Reading a Binder's Interface, One Mutation at a Time

The target is a condensation domain-containing protein from Eubacteriales, and the sequence shown may be one domain of it: MLKLWGKLIKHHKIIRDAVLDTALTDDSARTVRAALNDFALALDIARPIWLPKNEADLTRFIVTRFYPDQFMESVDFDWLEIEIIGDDRKKN
The starting binder is a small helical protein of 93 residues: GLAREILRLSRELAAEYGTDPAARPSDPRFKEVLNIINSNASDEIIAVLRRAVDSDDPLFAFQAAYFLRQVAANREDFELAEYARRALEEYSQ

Folding the sequences together gives this model.
């Protein structure tokens, strides 16, 4: 199981957030990418476009960010941030 | 200042949660530290967090390492991120 924390940031503050538990497939980046629909529902936002930088950032920082230009509709936040806070194969 | 506040809140969070990540997101102290870090990723904050990671209190060190990884992500500092990752692995159960 992978525990994910999704945060909407506006003016450097967390304005809305959700924690989801999800089944880890083979790759944490693919698991997070697959969870974007669930975060969209939980946070009441559009699903962002996934970019290669999103995968790279998860590898380097365990957190990845989606900026307004990754959404097909205008958004009222500065970024969506998804962080891996629990991994049954690794403890963080 | 802000650095002292981060350390004080980090000690409180470490004492309450240890290395368990599951309950921290709902804690306003945890969100407050992240809000400070999101608006202030100064060299002073990095220095005090590094010092806390090197402390002899492993739960405080773990909490400080977590916040240092967030600073690293904000600054896109890969060396700092690796330092924080190693500390988190060392202090986690």
């Amino acid at each position: 199981m992978l525990k994910l924390w999704g945060k909407l940031i506006k003016h450097h503050k967390i304005i809305r957030d959700a924690v989801l538990d999800t089944a880890l497939t083979d790759d944490s980046a693919r698991t997070v990418r697959a969870a974007l629909n669930d975060f969209a529902l939980a946070l009441d936002i559009a699903r962002p476009i996934w970019l290669p930088k999103n995968e790279a950032d998860l590898t380097r920082f365990i957190v990845t960010r989606f900026y307004p230009d990754q959404f097909m509709e205008s958004v009222d936040f500065d970024w969506l941030e998804i962080e891996i806070i629990g991994d049954d194969r690794k403890k963080n | 200042g802000l650095a002292r506040e981060i350390l004080r809140l980090s000690r409180e969070l470490a004492a309450e949660y240890g290395t368990d990540p599951a309950a921290r997101p709902s804690d306003p102290r945890f969100k407050e530290v992240l809000n400070i870090i999101n608006s202030n990723a100064s060299d002073e904050i990095i220095a005090v967090l590094r010092r806390a990671v090197d402390s002899d209190d492993p739960l405080f060190a773990f909490q400080a390492a977590y916040f240092l990884r967030q600073v690293a992500a904000n600054r896109e500092d890969f060396e700092l991120a690796e330092y924080a990752r190693r500390a988190l692995e060392e202090y986690s159960q």

Everything here, structures and binding outcomes alike, is computed rather than measured, so read each effect as a prediction.

The site on the target mixes greasy and charged surface. Strands supply W5, V19, V63 and I85, along with the charged K3, K7, R65, E81 and E83. Helices add D57, R60 and F61, and H12 and I62 sit in loops. The starting binder meets this surface mainly with three helices. On helix 3, F30 and L34 lie against target W5, K31 forms a salt bridge with target D17, and N35 hydrogen-bonds to the backbone of target I14. On helix 5, Y66 and R69 engage target E83, Q70 reaches E81, and A73 rests on F61. On helix 6, F78 and A81 also meet F61. Helix 2 adds P21, A22 and P25 along the edge.

1. Would A22G, on helix 2, strengthen how the binder grips the target? No, predicted binding stays roughly where it was, and A22 is kept. The alanine touches target K3, while glycine hardly reaches it. Losing one methyl group probably costs little at this spot.

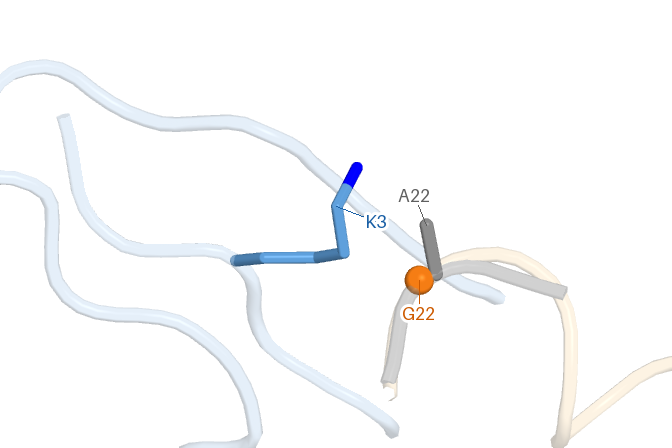
Close-up of A22G on the binder, with the old side chain in gray, the new one in orange and target residue K3 in blue. Dashes in these pictures mark polar contacts in a single prediction; a bond that most other predictions lack is treated as absent in the text.

2. Compare the A73Q candidate with the best design so far: which is predicted to bind the target more tightly? The best design so far does, so A73 stays. On helix 5, A73 sits against target F61. Q73 keeps that contact, adds V63 and hydrogen-bonds to its backbone, and R69 gains contacts with F61. More contacts do not mean a better prediction here; perhaps burying a polar side chain beside greasy residues costs more than it returns.

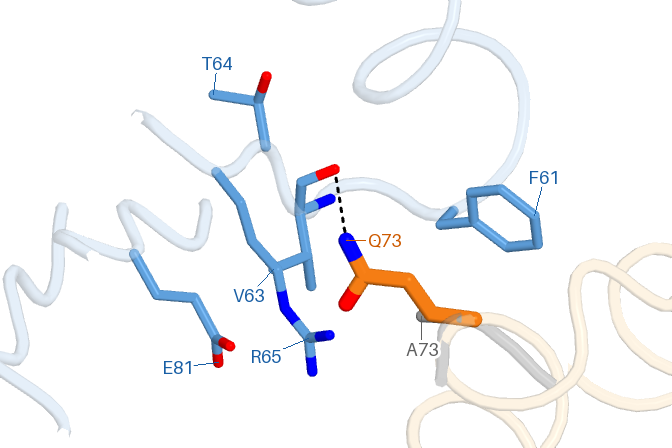
Close-up of A73Q, with target residues F61, V63, T64, R65 and E81.

3. Following S39A on helix 3, how does the binder compare with the best design so far? It is predicted to bind better, and A39 is carried forward. Both serine and alanine lie against target H12, so the contact partner doesn't change. A plausible reason is that the serine hydroxyl had no polar partner on the target, and alanine removes it.

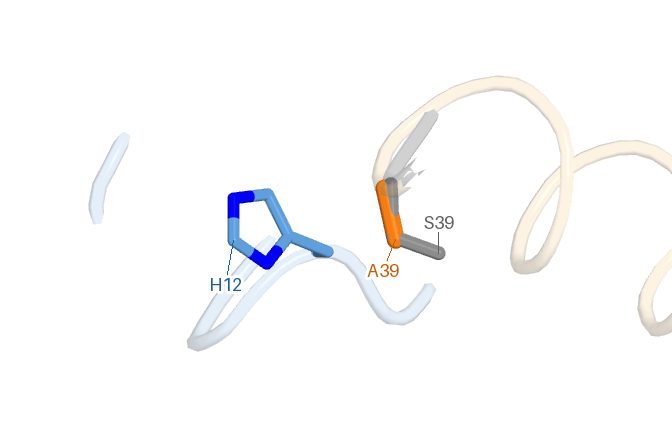
Close-up of S39A, with target residue H12.

4. After E89L, near the end of helix 6, does the binder bind the target more or less avidly? Apparently neither; predicted binding looks unchanged, and E89 remains. The glutamate only grazes target N92, and the leucine makes no lasting contact at all. A position this far out probably has little say in binding.

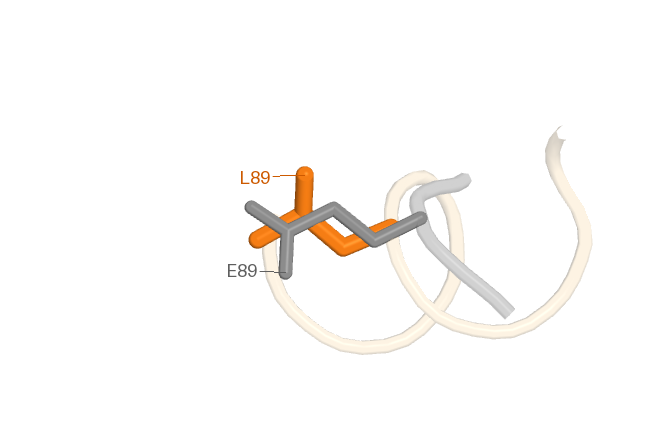
Close-up of E89L, where no target residue is close enough to be drawn.

5. Hypothetically, would K31E, N38M, Y66E and R69A together make this binder better or worse at binding the target? Much worse, by prediction, and none is kept. Before the change, K31 pairs with target D17, N38 touches H12, and Y66 and R69 both engage E83. Afterwards the model offers no trustworthy placement. K31E and Y66E each put a negative charge where the target is already negative, which likely hurts, but the four mutations can't be separated.

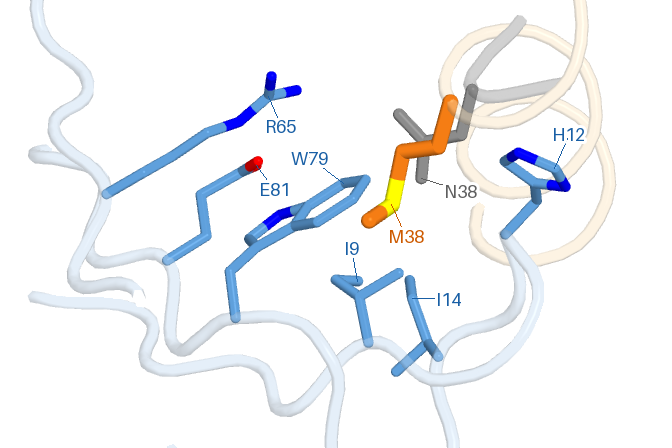
Close-up of N38M, laid onto the earlier design's pose, with target residues I9, H12, I14, R65, W79 and E81.

6. For the N35D, Y66F candidate, which way does predicted binding move? Sharply downward, so both original residues stay. N35 touches target K13 and hydrogen-bonds to the backbone of I14; Y66 hydrogen-bonds to E83. Phenylalanine has no hydroxyl and cannot make that last bond, which may contribute. The new interface isn't modelled with confidence, and the pair leaves each mutation's share unknown.

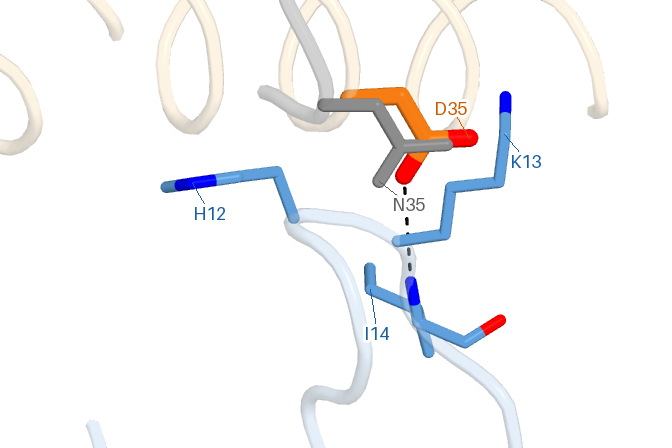
Close-up of N35D, with target residues H12, K13 and I14.

7. Would P25V, F30L, Q70R and A73L, taken together, strengthen the grip? No, predicted binding stays about level, and the set is not adopted. V25 and L30 still touch target W5, and L73 still covers F61. R70 gains salt bridges with E81 and E83 but also sits near the positive K7 and R65, so attraction and repulsion may offset each other. Elsewhere, E76 loses its salt bridge with K53. Any single mutation here could be helping or hurting unseen.

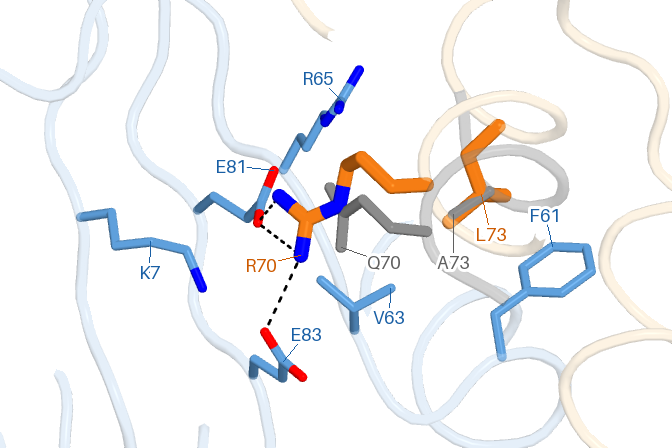
Close-up of Q70R and A73L, with target residues K7, F61, V63, R65, E81 and E83.

8. Compare the Y66W, R69N, A72N, D77E candidate with the best design so far: which is predicted to bind more tightly? The best design so far, by a wide margin, and it stands. Y66 and R69 both engage target E83, whereas A72 and D77 only brush F61. R69N removes the positive charge that pairs with E83, a likely loss. No reliable interface is modelled for the candidate, so the blame can't be divided.

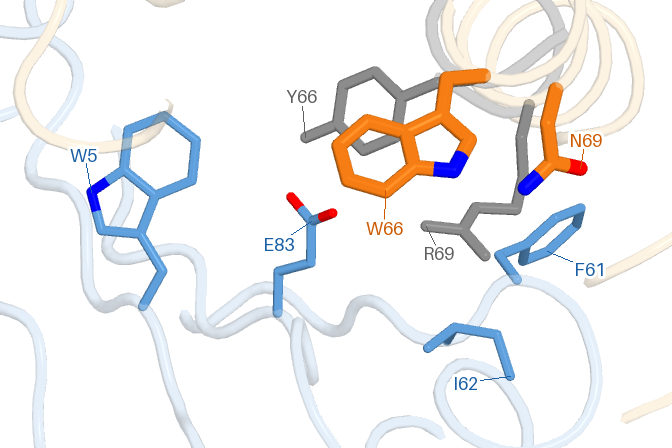
Close-up of R69N and Y66W, laid onto the earlier design's pose, with target residues W5, F61, I62 and E83.

9. Following A39S and Y66R, how does the binder compare with the best design so far? It is predicted to bind worse, so A39 and Y66 remain. S39 still rests on target H12. R66, though opposite in charge to E83, only skims E83 and I85, and the tyrosine's hydrogen bond is gone. F30 also loses its contact with W5. Opposite charge alone, it seems, doesn't replace a well-seated tyrosine, although A39S may share the cost.

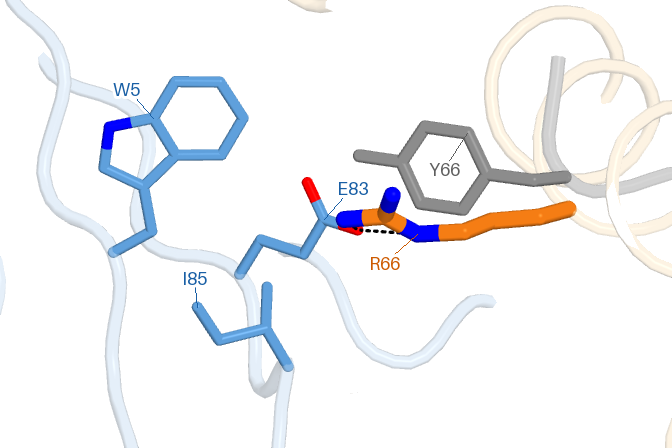
Close-up of Y66R, with target residues W5, E83 and I85.

10. After P25V alone, on helix 2, does the binder bind the target more or less avidly? More avidly, by prediction, and V25 is carried forward. The proline touches target W5 and V19, while the valine is modelled against W5 only. The contacts therefore don't explain the gain.

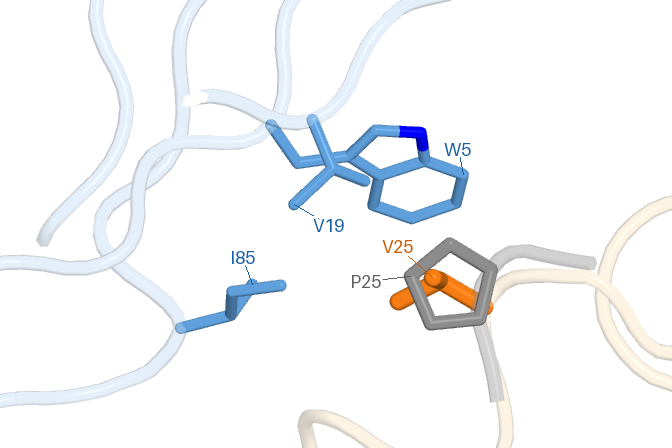
Close-up of P25V, with target residues W5, V19 and I85.

11. Hypothetically, would F30H and R85I together make this binder worse at binding the target or better? Much better, by prediction, and both are carried forward. H30, on helix 3, stays against target W5, keeping an aromatic ring there. On helix 6, R85 had no steady contact, while I85 now covers target I62, a greasy match that may well help. How the gain divides between the two is unknown.

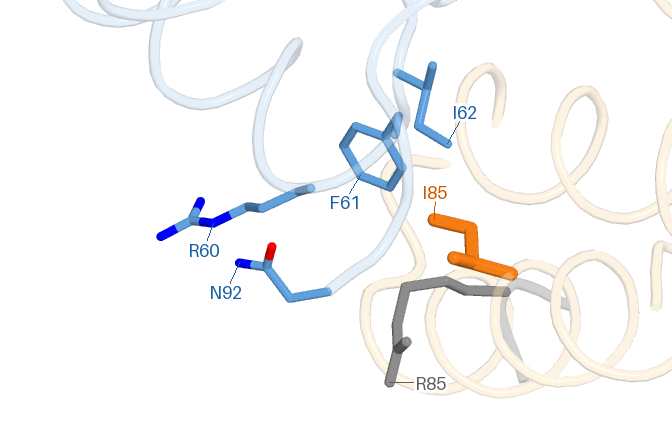
Close-up of R85I, with target residues R60, F61, I62 and N92.

12. For A73Q, tried again on this improved background, which way does predicted binding move? Downward, so A73 stays. Q73 now touches target F61, V63 and R65, more than alanine does, but R69 loses its contact with F61. As before, a polar side chain looks like a poor match for this largely greasy patch.

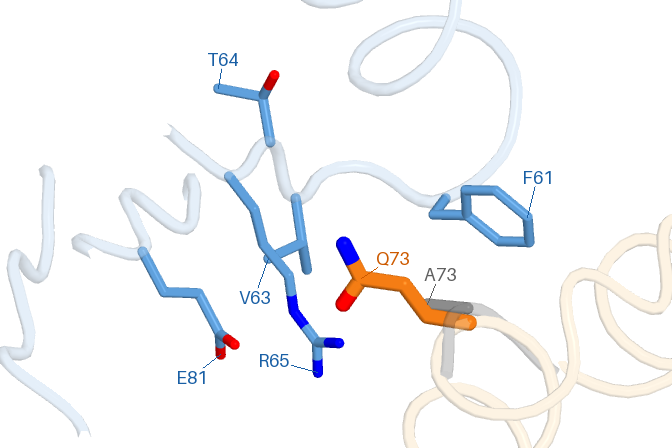
Close-up of A73Q on the later design, with target residues F61, V63, T64, R65 and E81.

13. Would P21I, Q70Y, A73F and E76D, made together, strengthen the grip? Yes, predicted binding improves, and all four are carried forward. I21 settles on target I85, which P21 only brushed. Y70 keeps the hydrogen bond to E81 and adds one to R65. F73 spreads over D57, F61, V63, T64 and R65. D76, by contrast, gives up the salt bridge with K53 and sits near the like-charged D57. The larger greasy and aromatic surface is a likely source of the gain, though no mutation is isolated.

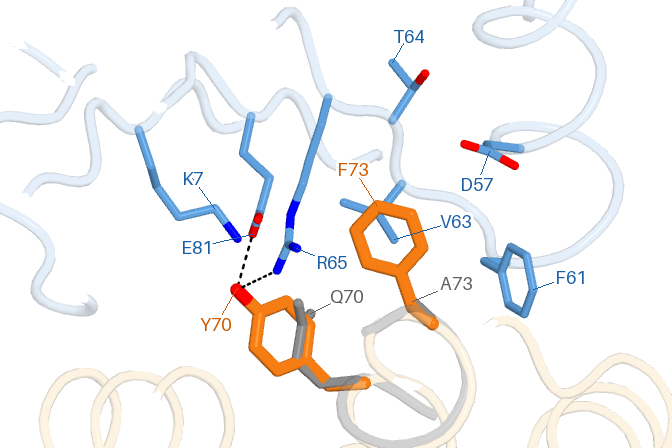
Close-up of A73F and Q70Y, with target residues K7, D57, F61, V63, T64, R65 and E81.

14. Compare the I21A, A72Q candidate with the best design so far: which is predicted to bind more tightly? The best design so far, by far, so I21 and A72 stay. A21 still touches target I85, but with a smaller greasy surface, which may matter. Q72 only grazes F61, just as A72 did. Nearby, A22 loses I85 and R69 loses F61. The pair doesn't show which mutation does the damage.

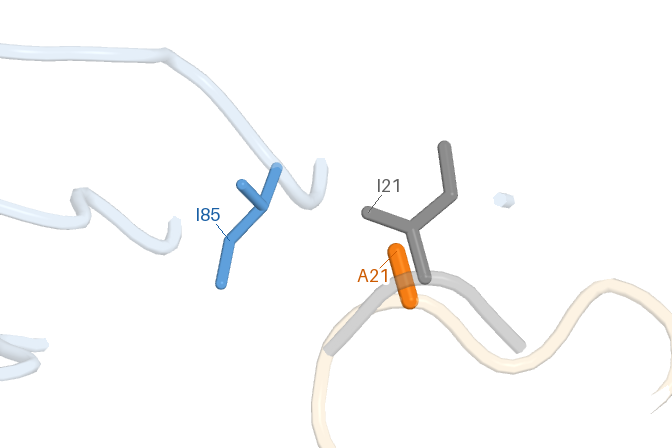
Close-up of I21A, with target residue I85.

15. Following V25A, how does the binder compare with the best design so far? It is predicted to bind comparably, and V25 is retained. Valine touches target W5 and I85; alanine keeps only W5. The lost contact with I85 seems to carry little weight.

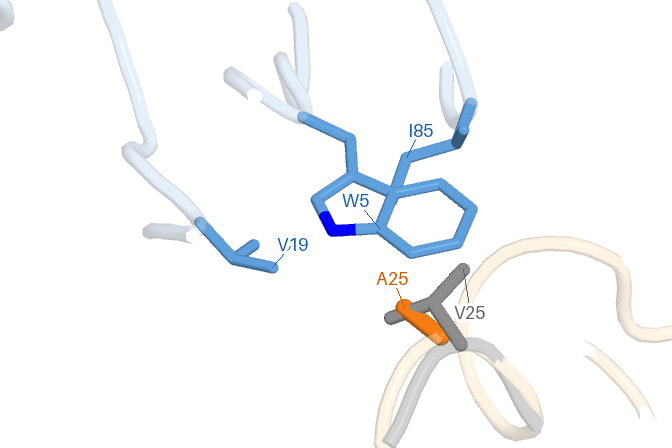
Close-up of V25A, with target residues W5, V19 and I85.

16. After A39I and F78V, does the binder bind the target more or less avidly? Neither, by prediction, and the best design is unchanged. I39 still rests on target H12. V78 merely grazes R60 and F61, where F78 sat firmly. The loss of an aromatic ring may be tolerated, or I39 may be compensating; the pair can't say.

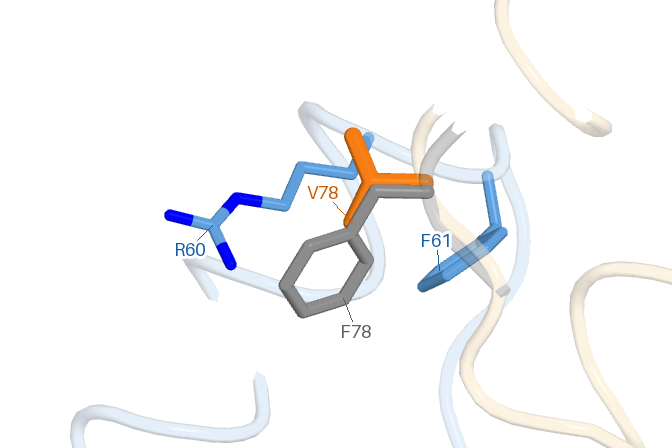
Close-up of F78V, with target residues R60 and F61.

17. Hypothetically, would D76W, in the loop before helix 6, make this binder better or worse at binding the target? Neither, by prediction, and D76 stays. The aspartate sits near the like-charged D57, while the tryptophan lies against D57 and F61. Even a large new contact brings no predicted benefit, and the contacts don't say why.

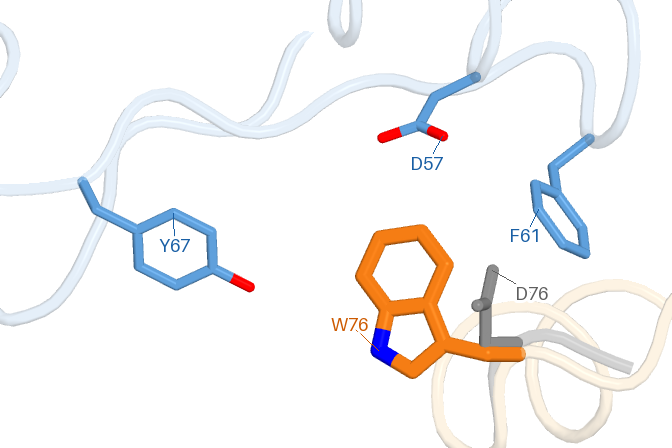
Close-up of D76W, with target residues D57, F61 and Y67.

The best design overall is the one reached with P21I, Q70Y, A73F and E76D, which also carries S39A, P25V, F30H and R85I. It is predicted to bind far better than the starting binder: GLAREILRLSRELAAEYGTDIAARVSDPRHKEVLNIINANASDEIIAVLRRAVDSDDPLFAFQAAYFLRYVAFNRDDFELAEYAIRALEEYSQ

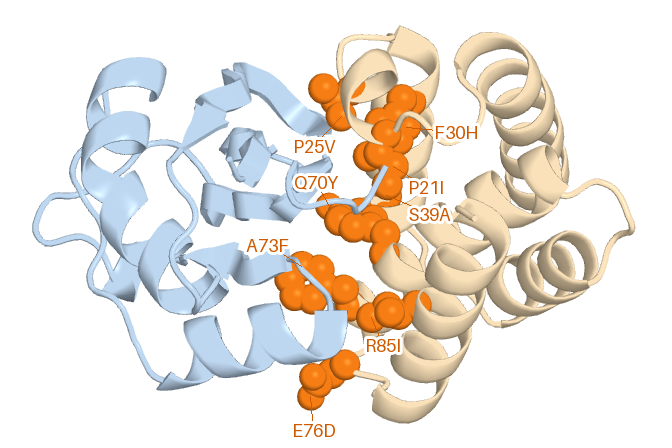
The whole final complex, with the target in pale blue, the binder in pale orange and the side chains that differ from the start as orange spheres.

What does this target want from a binder? The predictions favor greasy or aromatic side chains where the target is greasy. Position 73, facing F61 and V63, is the clearest case: glutamine alone is predicted to be worse both times, while phenylalanine belongs to a set that improves. Isoleucine at 85, over I62, and at 21, over I85, also arrive in improving sets. Near W5, position 25 favors valine over proline but accepts alanine, and position 30 works with histidine in the final design. At position 39, by H12, alanine is favored over serine.

Around the charged residues, keep Y66 and R69 facing E83, K31 facing D17, and N35 at the backbone of I14. Every candidate that changes any of these is predicted to be worse, though always with other mutations alongside. Y70, bonded to R65 and E81, suits the mixed charge there. Avoid negative charge beside D17 or E83, and don't count contacts as gains in themselves. Positions 22, 76 and 89 look forgiving, so they are poor places to seek large improvements.